# Substitutions in a minibinder against a Lactobacillus UPF0109 protein

The binder covers a largely helical surface of the UPF0109 protein from an unclassified Lactobacillus, where nonpolar side chains lie among polar and charged ones. It has 94 residues and meets this surface with its first two helices.

Target sequence: MNDDLNKMVRTLIAPLVAYEDKLDIEIDDQPDVIQFIIHSAPSDVGRLIGRNGSVAENIQQIIRAFGHLGLKKVQVSVIGNND

Starting binder: SLEKARELKELVDEIFKFIENKDLSGEDVYNLLSALADILFATLRKAKGGAKEIIKELIKELIKVAKKAADNTASDKVKKKMKDLIEDVKKRLQ

All structures and binding effects here are computed, and none is measured in a laboratory. Each mutant is made from, and compared with, the incumbent, the best binder so far.

## Histidine in place of Ile15

Can I order histidine in place of Ile15 without expecting to lose binding?

Prediction: Yes, binding should improve. Isoleucine, on the first helix, only rests against target Phe66. Histidine keeps that contact and hydrogen-bonds to the same residue's backbone, which may outweigh some lost packing by binder Leu11 and Phe18. His15 joins the incumbent.

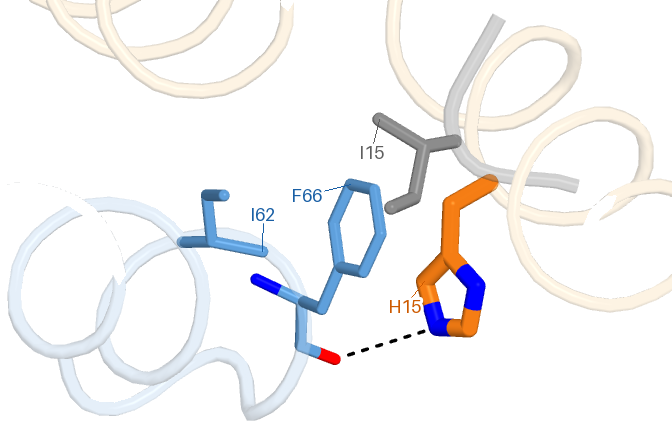
Histidine in place of Ile15 near target Ile62 and Phe66, with the old side chain gray, the new orange and target residues blue. These views use one predicted model apiece and draw its polar contacts as dashes; the text goes by what most predictions agree on, which may be fewer bonds.

## Leucine in place of Ile39

Assume leucine replaces Ile39, on the second helix. Is binding predicted to drop?

Prediction: No, it is predicted to stay about level. Both side chains touch target Ile62, and leucine trades target Asn58 for Leu16. These equally sized nonpolar residues seem to fill the space comparably. Ile39 stays.

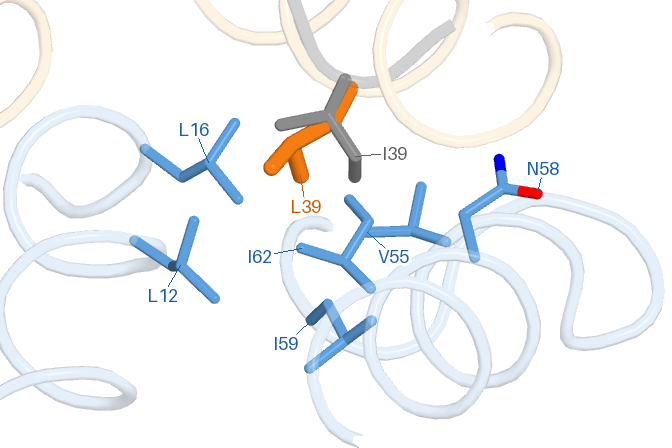
Leucine in place of Ile39, with target Leu12, Leu16, Val55, Asn58, Ile59 and Ile62.

## Isoleucine in place of Phe18

Is isoleucine in place of Phe18 expected to increase affinity?

Prediction: No; a large decrease is expected. The phenylalanine ring on the first helix lies against target His68, whereas isoleucine makes no lasting contact with the target. It probably lacks the reach and flat face that suit this loop histidine. Phe18 stays.

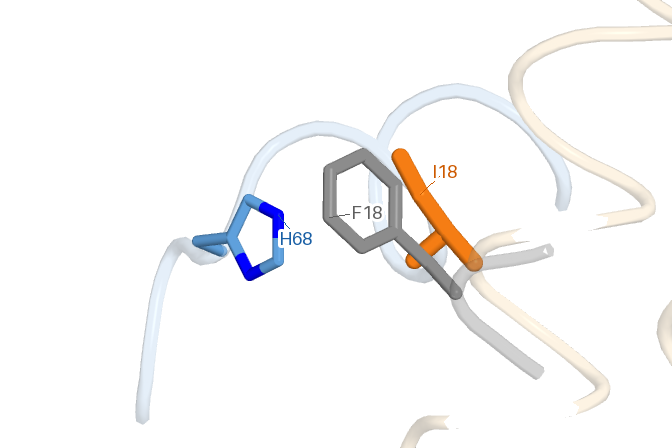
Isoleucine in place of Phe18, with target His68.

## Asparagine in place of Leu36

Would asparagine in place of Leu36 disrupt binding in the model?

Prediction: Yes, modelled binding is severely disrupted. Leucine, on the second helix, presses against target Ile62. The mutant cannot be placed reliably on the target, so its contacts are unknown, but a polar amide plausibly suits this greasy spot poorly. Leu36 stays.

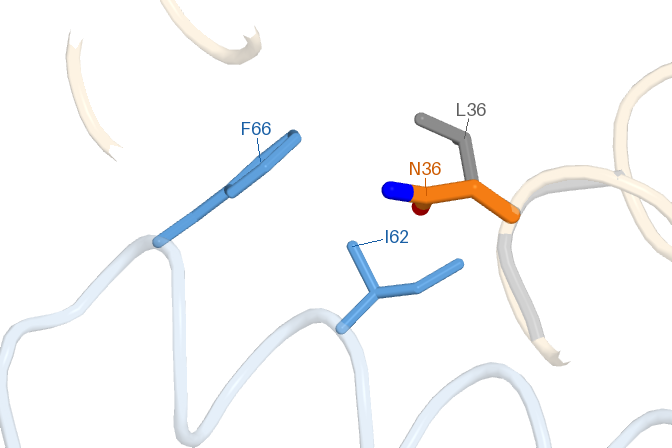
Asparagine in place of Leu36, overlaid on the incumbent's pose, with target Ile62 and Phe66.

## Aspartate in place of Asn31

Does aspartate in place of Asn31 leave the target bound more firmly in the model?

Prediction: No, modelled binding is about as firm. Either side chain only grazes target Gln61 from the second helix, so the new negative charge probably has little to act on. Asn31 stays.

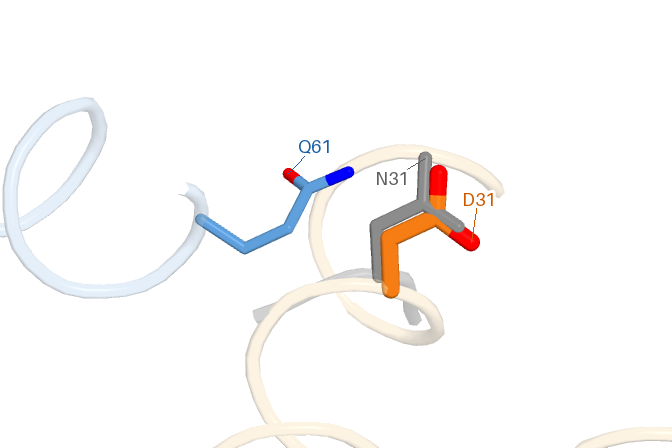
Aspartate in place of Asn31, with target Gln61.

## Serine in place of His15

Is the mutant with serine in place of His15 predicted to be a weaker or stronger partner?

Prediction: Far weaker, it appears from the model. Histidine both packs against target Phe66 and bonds to its backbone, while the serine mutant has no trustworthy bound arrangement. Serine can hydrogen-bond too, but may be too short for either job. His15 stays.

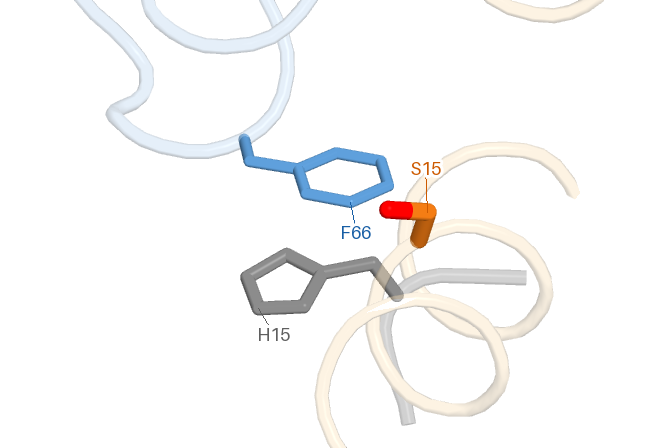
Serine in place of His15, overlaid on the incumbent's pose, with target Phe66.

## Serine in place of Ala35, arginine in place of Lys46

Can I order these two second-helix substitutions without expecting to lose binding?

Prediction: Yes, binding should improve. Serine keeps alanine's contacts with target Asn58 and Ile62 and adds a hydrogen bond to Asn58. Arginine, like lysine, lies against target Leu16 and the like-charged Arg47, but also bonds to the Leu16 backbone. Either new bond could help, and both substitutions enter the incumbent.

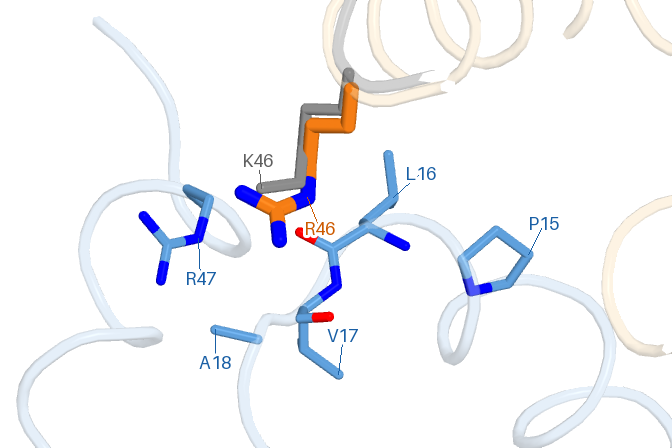
Arginine in place of Lys46, with target Pro15, Leu16, Val17, Ala18 and Arg47.

## Asparagine in place of Leu36, lysine in place of Glu87

Assume both substitutions are introduced. Is binding predicted to drop?

Prediction: Yes, it is predicted to drop sharply. No dependable complex emerges. Binder Glu87, on the fourth helix, has no regular contact with the target, whereas Leu36 touches target Ile62. Asparagine at 36 fares as badly alone, making it the likely cause. Neither is kept.

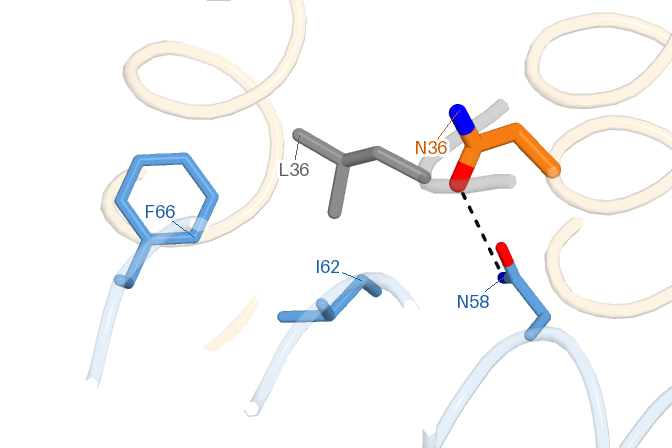
Asparagine in place of Leu36, with target Asn58, Ile62 and Phe66.

## Leucine in place of Ala42

Is leucine in place of Ala42 expected to increase affinity?

Prediction: Yes, an increase is expected. Alanine, on the second helix, only brushes target Leu16. Leucine reaches target Val55, and binder Ile39 now also meets target Leu16. The larger side chain probably covers nonpolar surface that alanine leaves open. Leu42 joins the incumbent.

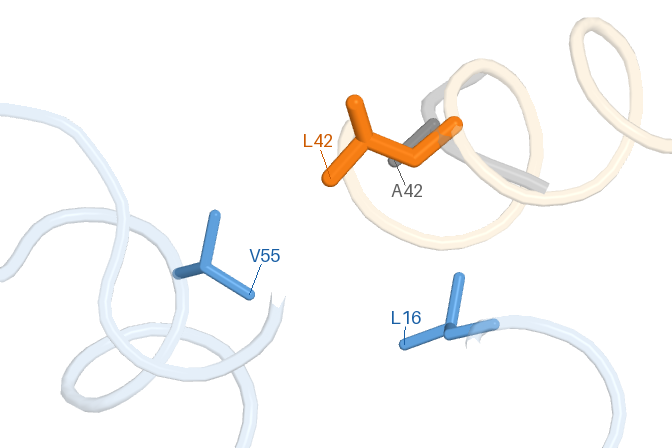
Leucine in place of Ala42, with target Leu16 and Val55.

## Glutamine in place of Ser35, tyrosine in place of Ile39

Would this pair disrupt binding in the model?

Prediction: Yes, modelled binding weakens. Glutamine's backbone hydrogen-bonds to target Asn58, but its packing shifts from target Asn58 and Ile62 to Gln61. Tyrosine gives up target Asn58, keeps Leu16 and Ile62, and reaches Leu12, bonding to its backbone. Binder Leu32 loses target Ile62 and Phe66, suggesting that the added bulk displaces the helix, though neither substitution can be singled out. Both are dropped.

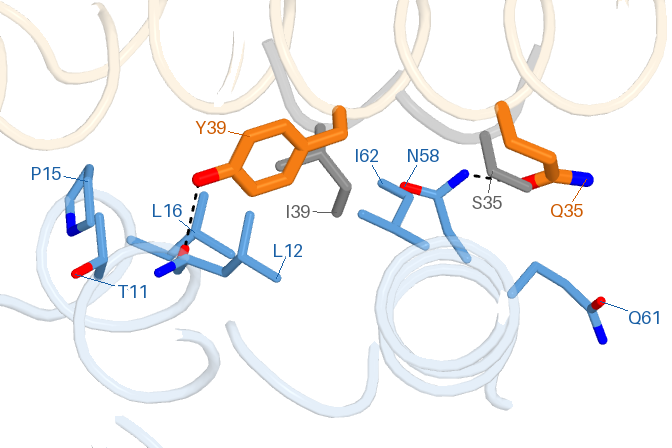
Glutamine in place of Ser35 and tyrosine in place of Ile39, with target Thr11, Leu12, Pro15, Leu16, Asn58, Gln61 and Ile62.

## Phenylalanine in place of Leu32

Does phenylalanine in place of Leu32 leave the target bound more firmly in the model?

Prediction: No, less firmly, as modelled. Both side chains reach from the second helix to target Ile62, Ala65 and Phe66, so the contacts do not explain the loss. The rigid ring may simply fit less comfortably. Leu32 stays.

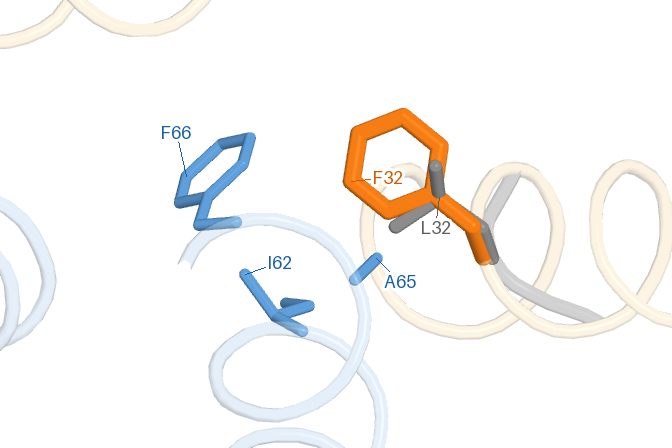
Phenylalanine in place of Leu32, with target Ile62, Ala65 and Phe66.

## Isoleucine in place of Val12, serine in place of Asp38

Is this double mutant predicted to be a weaker or stronger partner?

Prediction: Apparently neither, in the model. On the first helix, isoleucine settles against target Phe66, which valine only skims. On the second, serine loses aspartate's hydrogen bond to target Asn58. The effects may cancel, or both may be small. The incumbent stands.

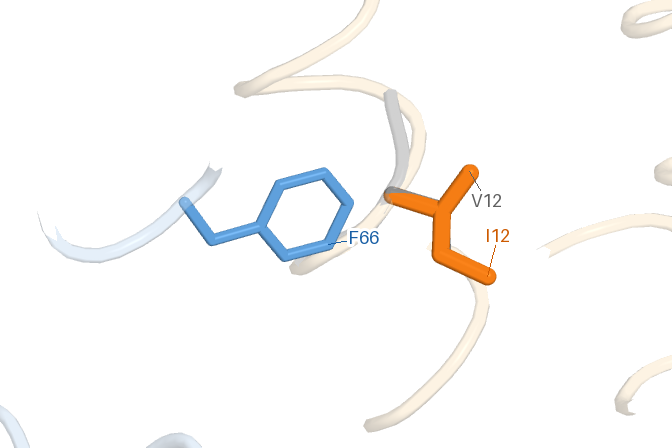
Isoleucine in place of Val12, with target Phe66.

## Phenylalanine in place of His15, glutamate in place of Ser35

Can I order this pair without expecting to lose binding?

Prediction: No, binding is predicted to fall steeply. Phenylalanine touches target Met8, Ile62 and Phe66 but cannot make histidine's hydrogen bond. Glutamate still bonds to target Asn58, yet leaves Ile62 for Gln61. Binder Leu11, Leu32 and Ile39 each lose a nonpolar partner. The lost bond, crowding or the new charge could be responsible. Neither substitution is kept.

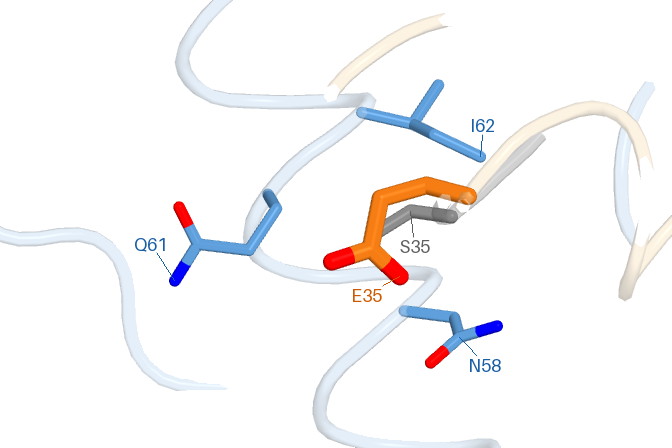
Glutamate in place of Ser35, with target Asn58, Gln61 and Ile62.

## Leucine in place of Lys4, arginine in place of Glu7

Assume these first-helix substitutions are introduced. Is binding predicted to drop?

Prediction: No, it is predicted to rise. Lysine rests against target Glu20; leucine does too, and adds the nonpolar Ala14 and Pro15. Arginine, like glutamate, hardly reaches target Thr11. Leucine's packing is the visible change, but the charge reversal may also matter. Both enter the incumbent.

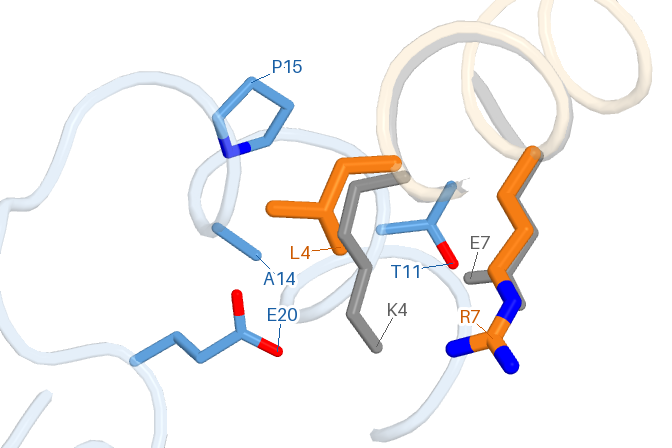
Leucine in place of Lys4 and arginine in place of Glu7, with target Thr11, Ala14, Pro15 and Glu20.

## Lysine in place of Leu4, glutamine in place of His15

Is this pair expected to increase affinity?

Prediction: No; little change is expected. Lysine retains leucine's contacts with target Ala14 and Pro15 and forms a salt bridge with Glu20. Glutamine still lies against target Phe66, but hydrogen-bonds to target His68 instead of the Phe66 backbone. Each may be a fair replacement, or their effects may offset. The incumbent stands.

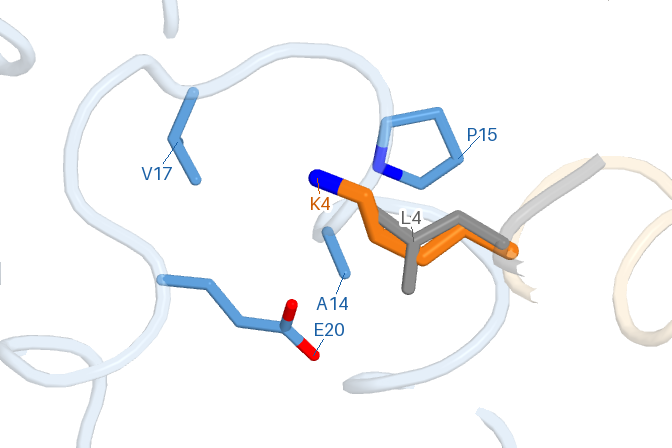
Lysine in place of Leu4, with target Ala14, Pro15, Val17 and Glu20.

## Asparagine in place of both Leu36 and Asp38

Would these two asparagines disrupt binding in the model?

Prediction: Yes, modelled binding suffers greatly. Binder Asn38 lies against target Asn58, which aspartate by now only grazes. Binder Asn36 all but loses leucine's contact with target Ile62, and binder His15 loses its bond to target Phe66. As with the earlier Asn36 mutants, removing leucine is the probable cause. Neither is kept.

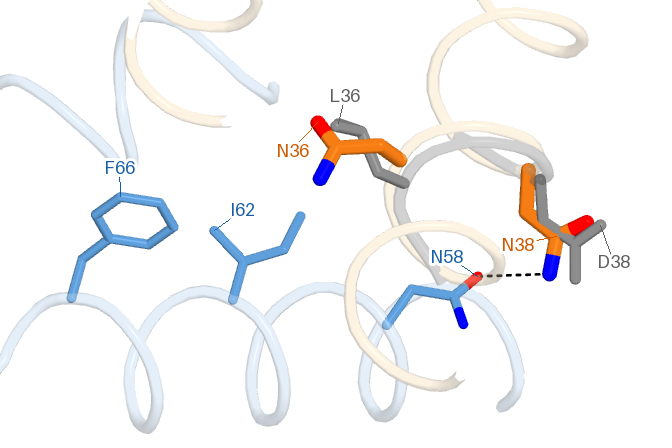
Asparagine in place of Leu36 and Asp38, with target Asn58, Ile62 and Phe66.

## The final binder and what the target wants

The best design carries Leu4, Arg7, His15, Ser35, Leu42 and Arg46. It is predicted to bind far better than the starting binder, with a confidently modelled interface.

Final binder: SLELARRLKELVDEHFKFIENKDLSGEDVYNLLSSLADILFLTLRRAKGGAKEIIKELIKELIKVAKKAADNTASDKVKKKMKDLIEDVKKRLQ

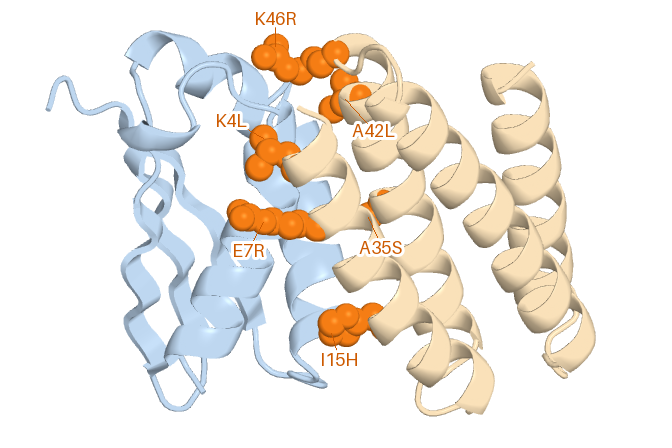
The whole final complex, with the target pale blue, the binder pale orange and side chains that differ from the start as orange spheres.

The predictions favor aliphatic side chains over the target's nonpolar surface: binder Leu32, Leu36 and isoleucine or leucine at 39 around target Ile62, and binder Leu42 on target Val55. Binder Leu8 and Leu11, never varied, cover target Met8, Thr11, Leu12 and Phe66. Binder Phe18 supplies a ring for target His68, while position 4 covers target Ala14 and Pro15 with leucine or perhaps lysine.

Around that packing, they favor hydrogen bonds that fit the available space. Binder position 15 suits a polar side chain with enough reach, histidine or possibly glutamine, beside target Phe66. Binder Ser35 and Arg46, supported only as a pair, bond to target Asn58 and to the backbone of target Pro15, Leu16 and Val17, respectively.

The predictions argue against asparagine at binder position 36, serine at 15, isoleucine at 18 and phenylalanine at 32. Longer side chains at 35, tyrosine at 39 and phenylalanine at 15 also call for caution, although they appear only in double mutants.